# A nanobody against a Bacillota AAA-ATPase-like domain-containing protein

The target is an AAA-ATPase-like domain-containing protein from Bacillota, possibly a single domain of it.

Target sequence: MLAEFFDITKDSREIFKDTAVMHTSTADDINRYPTIFLTFADAKGSKENIIYQIKSQLMTAYDTYAHVYEELRTFERVKLERISTGLMEEENVSLDKLTNAISFLMLKCHQYYGKKVMLFIDE

Starting nanobody (VHH), 116 residues: EVQLVESGGGLVQAGGSLRLSCAASGSISSAYAVGWYRQAPGKQRVVVASIFKSGTAVYSNSVKGRFTISRDNAKNTVYLQMNSLKPEDTAVYYCWLALRLTNQYWGQGTQVTVSS

A model of the two together, with the target as the first chain:
């Protein structure tokens, strides 16, 4: 819900029309920020399931924001393609690789929109 | 829905060559990436080679310099030229296509066996 308020890829005005936030100056921020939402709500049991959930959500985020990396320098395109390959593999990726994937998307979103990227983590 | 059909697998002696083909039922030119994975007995399925919409090819370290991925967009076909084959290359090879990261399709697989 909160992520949908800020998310520049959504139109949330109908959802929030009767909420208190729409009567504050924060209402001007609705759908204005590149936003990444990660949740562990469905992760059960092992560390492997948590990593799988994050990996799956990052693939969705990369697809949602594909337009922010349409024009890349050669070394950035190679990095994107290696990250993409890692996210699509069956075996779990390392936490370092997941961190690099988050950082790369945040950087490209920041460069594209000229705004801070909001990262929401929900348990 | 995209269907993928592999061909070209078989038995080959070490040092030999094989060419795998993968025919797609839909356009591959719009796909984010197409490629080949392999799975050896008892192992996880791992990437062998991918070719992205940009034309960039990415290879695993174990096949660099020996394998070449290519595609023919007019025929909706992906190829893997495998040279200097080693027994360690023995696996089921799967054709794979990603329209986007969250929308992937897999072939049934073709067996490649490299004897010493």
């Amino acid at each position: 819900m909160l992520a949908e308020f800020f998310d520049i890829t959504k139109d949330s005005r109908e959802i929030f029309k009767d909420t208190a936030v729409m009567h504050t100056s924060t209402a001007d921020d609705i759908n204005r920020y590149p936003t990444i939402f990660l949740t562990f709500a469905d992760a059960k049991g092992s560390k492997e399931n948590i990593i799988y959930q994050i990996k799956s959500q990052l693939m969705t985020a990369y697809d949602t924001y594909a337009h922010v990396y349409e024009e890349l320098r050669t070394f950035e395109r190679v990095k994107l393609e290696r990250i993409s390959t890692g996210l699509m593999e069956e075996e779990n990726v390392s936490l370092d690789k997941l961190t690099n994937a988050i950082s790369f998307l945040m950087l490209k979103c920041h460069q594209y929109y000229g705004k801070k990227v909001m990262l929401f983590i929900d348990e | 829905e995209v269907q993928l059909v592999e061909s070209g697998g078989g038995l080959v002696q070490a040092g030999g060559s094989l060419r795998l083909s993968c025919a797609a039922s839909g356009s591959i030119s719009s796909a984010y990436a197409v490629g080949w994975y392999r799975q050896a007995p008892g192992k996880q399925r791992v990437v062998v080679a991918s070719i992205f919409k940009s034309g960039t090819a990415v290879y695993s370290n174990s096949v660099k310099g020996r394998f070449t991925i290519s595609r023919d967009n007019a025929k909706n076909t992906v190829y893997l030229q495998m040279n200097s084959l080693k027994p360690e290359d023995t696996a089921v090879y799967y054709c794979w296509l990603a329209l986007r990261l969250t929308n992937q399709y897999w072939g049934q697989g073709t067996q490649v066996t490299v004897s010493s």

The site is largely helical, with exposed methionines (target M59 and M88) among acidic residues (target D63, E81 and E89). Initially, the binder's CDR3 lies across M59, D63 and M88, its CDR2 meets E81, and its CDR1 residue Y32 hydrogen-bonds to target S84. Numbering is sequential along each chain rather than by an antibody scheme.

All structures and binding effects here are computational predictions, not experimental measurements. Each candidate carries one or two swaps in the binder and is compared with the working design, the best one up to that point.

## CDR2 position 52 and the CDR3 loop

With F52A, the binder is predicted to bind the target less avidly. The original ring rests against target E81, and the alanine variant has no reliable placement, so the loss of that surface is only a possible cause. F52 stays.

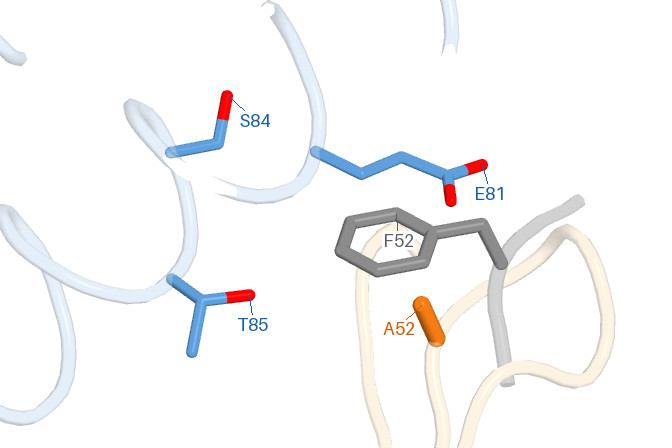
F52A beside target E81, S84 and T85, with the old side chain gray, the new one orange and target residues blue. Throughout, dashed lines are the polar contacts of just the one model drawn; a bond that most other predictions lack is treated as absent in the text.

Next is T102Y with Q104L, modeled as far looser than the working design. Binder T102 touches target M59 and T60 and hydrogen-bonds to target D63 through both backbone and side chain, whereas binder Q104 only grazes the site. Tyrosine may be too long for threonine's role, but the pose is uncertain and the swaps cannot be separated. Neither is kept.

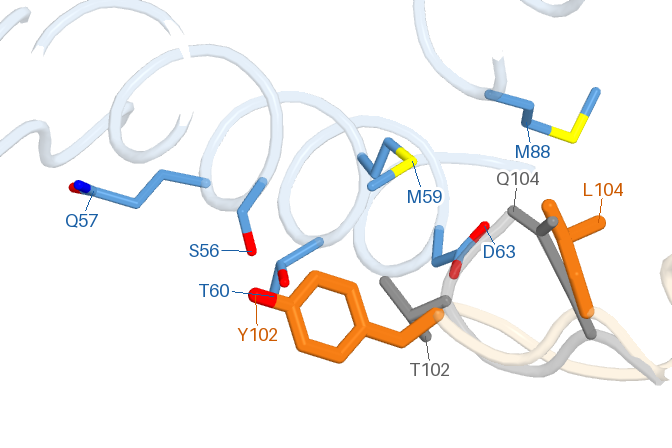
T102Y and Q104L laid onto the earlier pose, near target M59, T60, D63 and M88.

The Q104M change is predicted to be neutral for binding. Methionine settles against target M88, but the salt bridge from binder R45 to target E90 disappears, as does some contact between binder L101 and target D63. These effects may cancel, and Q104 remains.

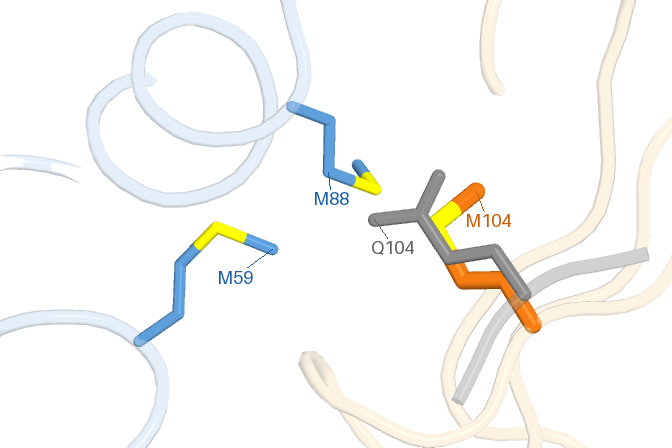
Q104M near target M59 and M88.

For R100I with L101R, predicted binding deteriorates sharply. Binder R100 lies against target D63, while L101 nestles among target M59, Y62, S84 and M88. The pair removes a positive charge beside an acid and places one in largely nonpolar surroundings. Either could be costly, though no dependable pose emerges to show it, and both are dropped.

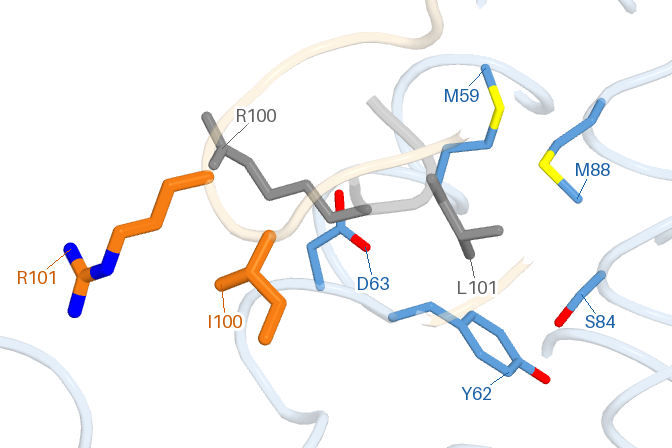
R100I and L101R laid onto the earlier pose, near target M59, Y62, D63 and M88.

Modeling suggests that, upon R100Y with L101I, the binder loses much of its affinity. Isoleucine preserves leucine's nonpolar character but branches closer to the backbone, and tyrosine replaces the flexible arginine beside target D63 with a ring. Without a trustworthy pose, the cause is unresolved. The starting sequence remains the working design.

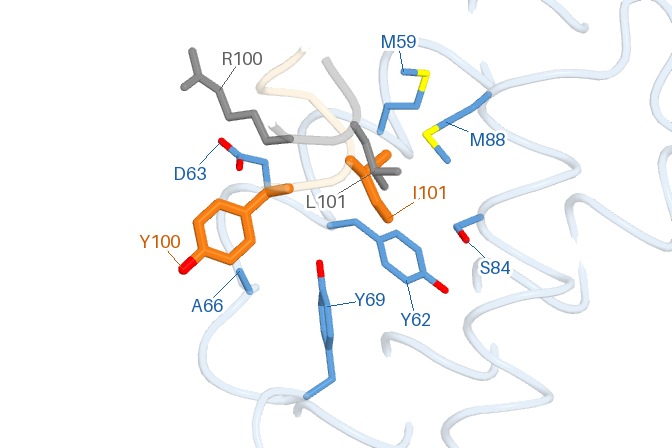
R100Y and L101I near target M59, Y62, D63, Y69 and M88.

## Around target E81 and S84

With T56Y and V58N, the binder is predicted to bind more avidly. Binder T56 touches target E81, and tyrosine keeps that contact while extending to target V78. Binder position 58 stays peripheral, brushing target T85 instead of E81. The ring's wider reach plausibly helps, although neither swap is tested alone. Both enter the working design.

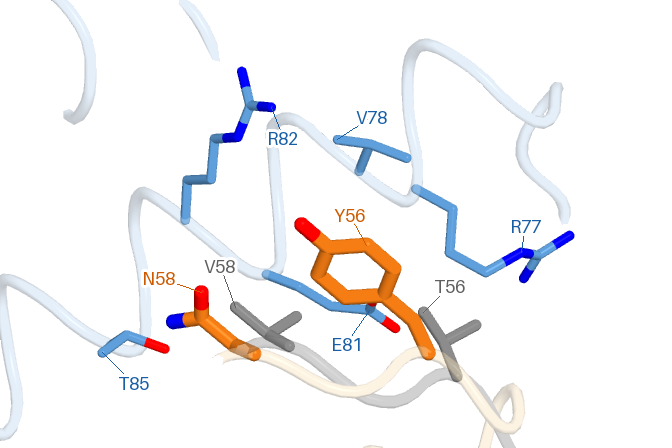
T56Y and V58N near target R77, V78, E81, R82 and T85.

S54R with L101H is expected to be far looser than the working design. Binder S54 hydrogen-bonds to target E81 and touches target R77, so arginine here could face a like charge. Histidine meanwhile brings polarity between the target methionines. These are inferences from the old contacts, since the candidate cannot be placed reliably, and it is set aside.

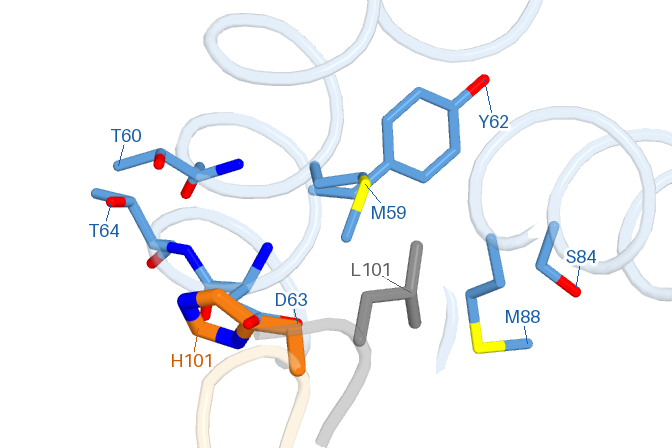
L101H laid onto the earlier pose, near target M59, Y62, D63, S84 and M88.

The S54W change is predicted to help binding greatly. Tryptophan gives up serine's side-chain hydrogen bond but spreads across target Y69, R77 and E81, with its backbone bonding to E81. Its broad ring likely suits the nonpolar stems of these long charged residues. The neighbors adjust too: binder S50 gains a hydrogen bond to target E89 and binder F52 reaches target S84, while binder Y56 and L101 each lose some contact. W54 is carried forward.

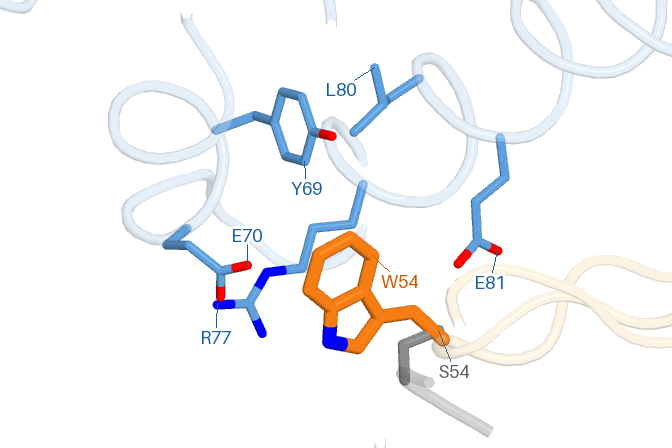
S54W near target Y69, R77, L80 and E81.

For G55A, predicted binding falls steeply. The glycine backbone hydrogen-bonds to target E81, whereas alanine hardly reaches that residue. Binder W54 gains contact with target L80, but binder V47 and S50 lose their hold on target E89. The added methyl may disturb a loop shape that glycine permits, so G55 stays.

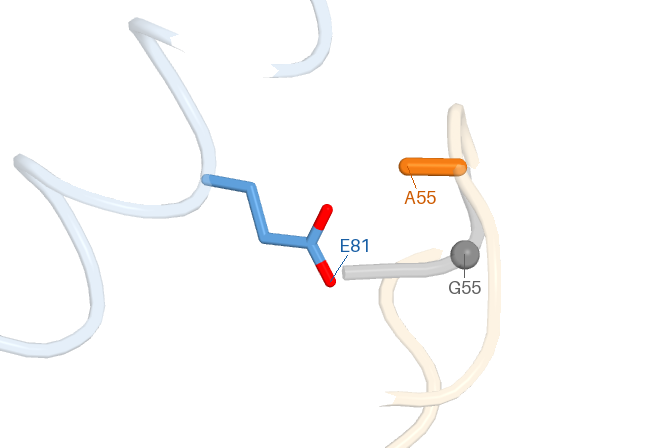
G55A beside target E81.

## CDR1 and the CDR3 tip

Modeling suggests that Y32W with L101N costs the binder much of its affinity. Binder Y32 lies against target L80, E81, S84 and M88 and hydrogen-bonds to S84. Tryptophan is bulkier and lacks the hydroxyl, while asparagine offers the target methionines little nonpolar surface. The pose is too uncertain to apportion the loss, and neither swap is adopted.

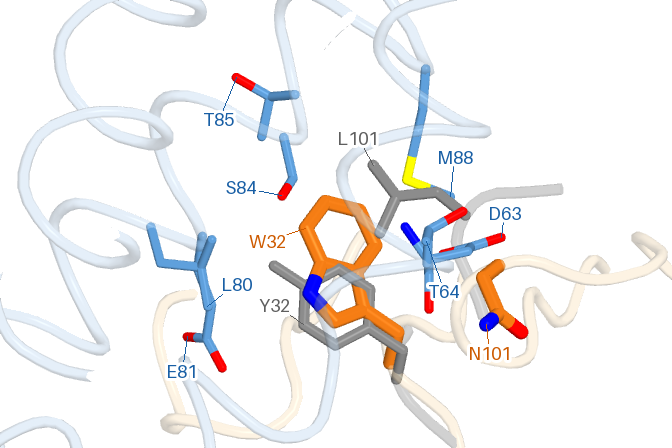
Y32W and L101N laid onto the earlier pose, near target D63, L80, E81, S84 and M88.

With R100I and L101F, the binder is expected to bind far less avidly. In the working design, R100 hydrogen-bonds to the backbone of target D63, which an isoleucine side chain cannot do, and L101 touches target M59, Y62 and M88. No convincing pose shows how the replacements sit, and the pair is discarded.

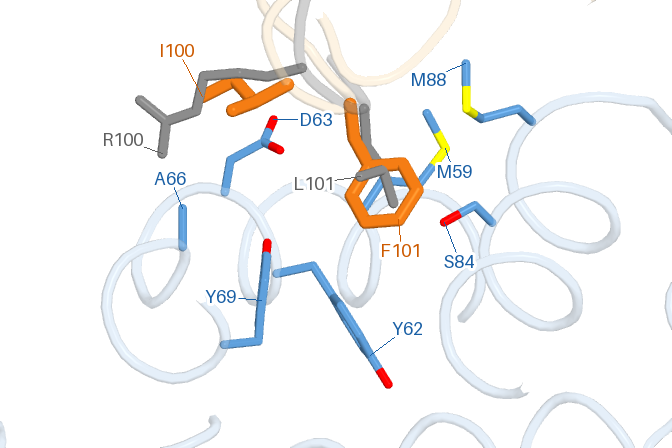
R100I and L101F near target M59, Y62, D63, S84 and M88.

R100N with L101F is predicted to be tighter than the working design. Phenylalanine retains leucine's contacts and its backbone bond to target D63, and also reaches target S84 and L87, apparently filling the nonpolar patch more fully. Asparagine stays against D63 without arginine's hydrogen bond. Elsewhere, binder Y37 gains a bond to the backbone of target M88, while binder K53 and Y56 lose backbone bonds to target E81.

This candidate differs from the previous one only at position 100, so with F101 present the predictions strongly favor asparagine over isoleucine. A small polar residue may better suit the edge of D63 or the loop's shape. Both swaps join the working design.

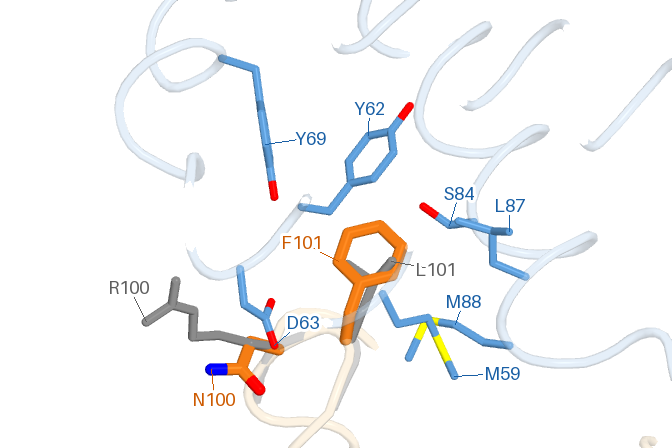
R100N and L101F near target M59, Y62, D63, S84, L87 and M88.

## The CDR2 and CDR3 contact faces

The K53H and W54D changes together are predicted to hurt binding severely. Binder position 53 has no stable target contact with either residue. Aspartate at 54 still touches target R77, but loses tryptophan's coverage of target L80 and E81 and puts a negative charge near E81. That makes W54D the likelier cause, though it is not isolated. Neither is kept.

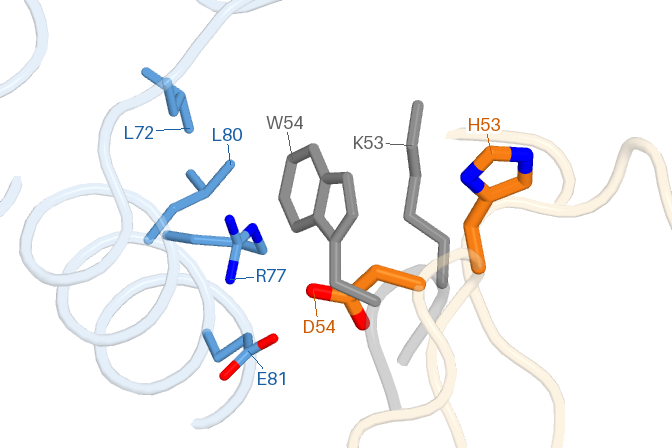
K53H and W54D near target L72, R77, L80 and E81.

For T102W, predicted binding deteriorates sharply. Tryptophan adds contact with target S56 and T60, including a hydrogen bond to T60, but forfeits threonine's side-chain bond to target D63. The bonds from binder Y37 to target M88 and from binder S50 to target E89 also vanish. The large ring may unsettle the wider interface despite its local gains, and T102 stays.

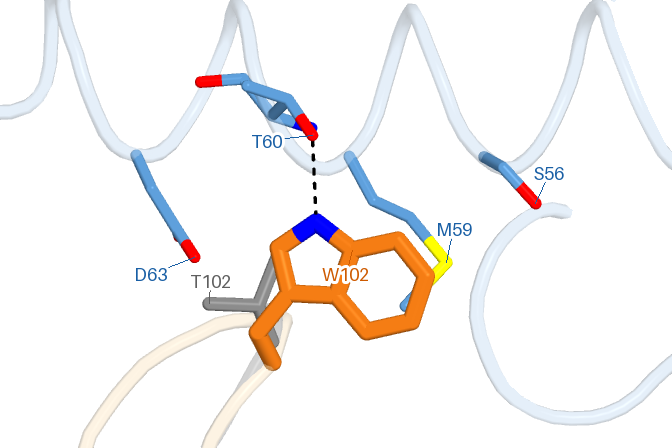
T102W near target S56, M59, T60 and D63.

Modeling suggests that, upon Y56I with F101L, the binder loses a great deal of affinity. Isoleucine still touches target E81, as tyrosine does, but leucine falls short of target S84 and L87. The hydrogen bonds from binder Y37 and S50 are again lost. The result fits a role for the ring at 101, although Y56I may contribute. Both aromatics remain.

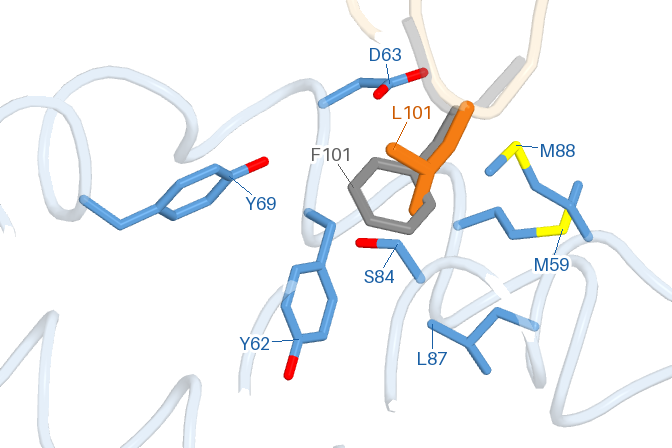
F101L near target M59, Y62, S84, L87 and M88.

With F52L and T102Y, the binder is predicted to bind far less avidly. Binder F52 now spans target E81, S84, T85 and E89, while T102 still bonds to target D63. The candidate has no credible placement, so neither swap can be singled out, though the result agrees with earlier losses involving large rings at 102. The working design is unchanged.

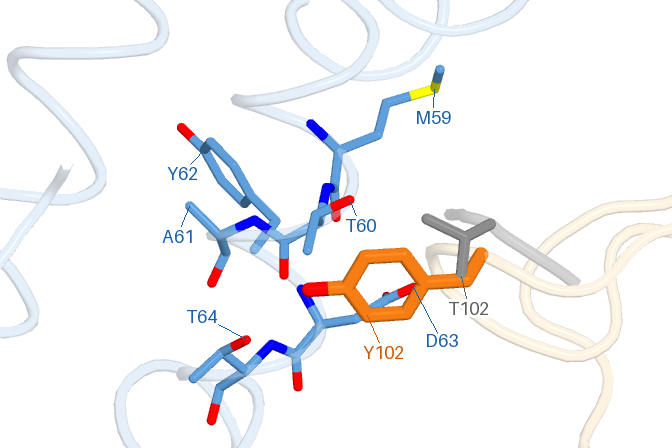
T102Y laid onto the earlier pose, near target M59, T60, Y62 and D63.

N100K with T102N is modeled as looser than the working design. The binder shifts, and both positions leave target D63: lysine meets target H67, and asparagine only skims target T9. Binder Y37 also loses its bond to target M88. A polar side chain at 102 does not appear sufficient to hold the pose in this pairing, which is dropped.

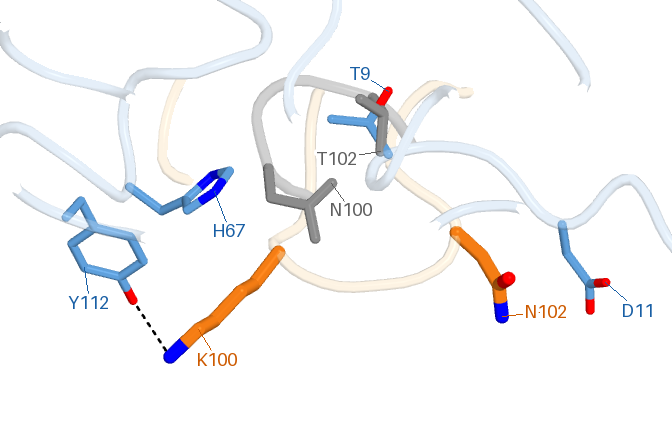
N100K and T102N near target T9, D11, H67 and Y112, with the old binder laid onto the new pose.

## Binder position 52 beside target T85

The F52Y change is predicted to leave binding about the same. Tyrosine keeps phenylalanine's contacts, reaches target M88 and hydrogen-bonds to target E89, while binder K53 and Y56 regain backbone bonds to target E81. The added contacts do not explain the unchanged outcome. F52 is retained.

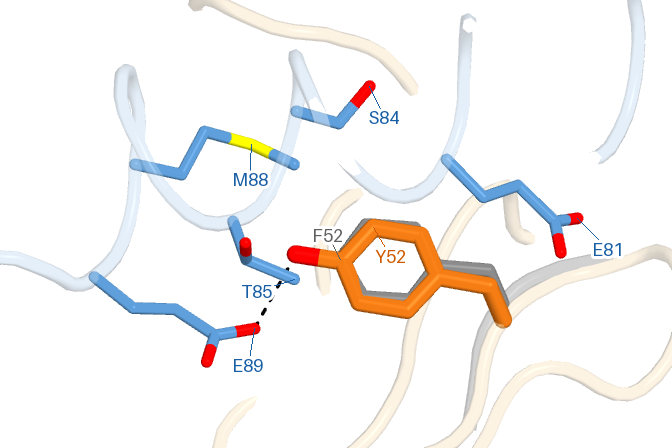
F52Y near target E81, S84, T85, M88 and E89.

For F52N, predicted binding holds steady. Asparagine gives up nearly all the ring's contacts, only grazing target E81, but binder Y56 gains target R77 and V78, and binder W96 gains target E89. These neighbors may compensate, so a ring at 52 seems dispensable here, despite the predicted loss with alanine in the starting design. The swap is not adopted.

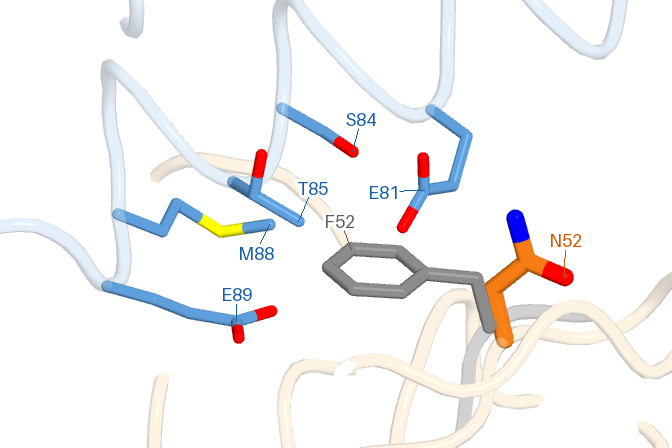
F52N near target E81, S84, T85, M88 and E89.

## The assembled interface

The best design overall carries S54W, T56Y, V58N, R100N and L101F. It is predicted to bind far better than the starting nanobody, and its interface is modeled with confidence.

Final sequence: EVQLVESGGGLVQAGGSLRLSCAASGSISSAYAVGWYRQAPGKQRVVVASIFKWGYANYSNSVKGRFTISRDNAKNTVYLQMNSLKPEDTAVYYCWLALNFTNQYWGQGTQVTVSS

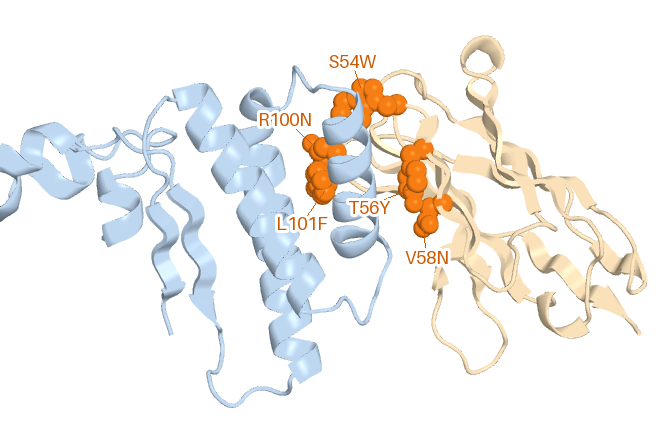
The whole final complex, with the target pale blue, the binder pale orange and the side chains that differ from the start as orange spheres.

## What this target wants from a binder

The predictions favor aromatic coverage of two patches. Tryptophan at binder position 54 covers target R77, L80 and E81 and gives the only gain traced to a single swap. Phenylalanine at 101 fills the patch formed by target M59, Y62, S84, L87 and M88, and is favored with asparagine, but not isoleucine, at 100. Tyrosine at 56, introduced together with asparagine at 58, also lies against E81.

The predictions also favor keeping glycine at binder position 55 and threonine at 102, whose side chain and backbone both bond to target D63. Binder Y32, Y37 and S50 supply further modeled hydrogen bonds to target S84, M88 and E89, respectively. Position 52 tolerates phenylalanine, tyrosine or asparagine in the final design, and 104 tolerates methionine in the starting one.

Alanine at 55 and tryptophan at 102 are each predicted to be very costly. Charged residues at 54, polar or charged residues at 101 and tyrosine at 102 also look unfavorable, although that evidence comes from paired swaps. Added contacts alone are a poor guide: the predictions favor larger side chains where they fill a patch while leaving the bonds to target D63 and the rest of the pose largely intact.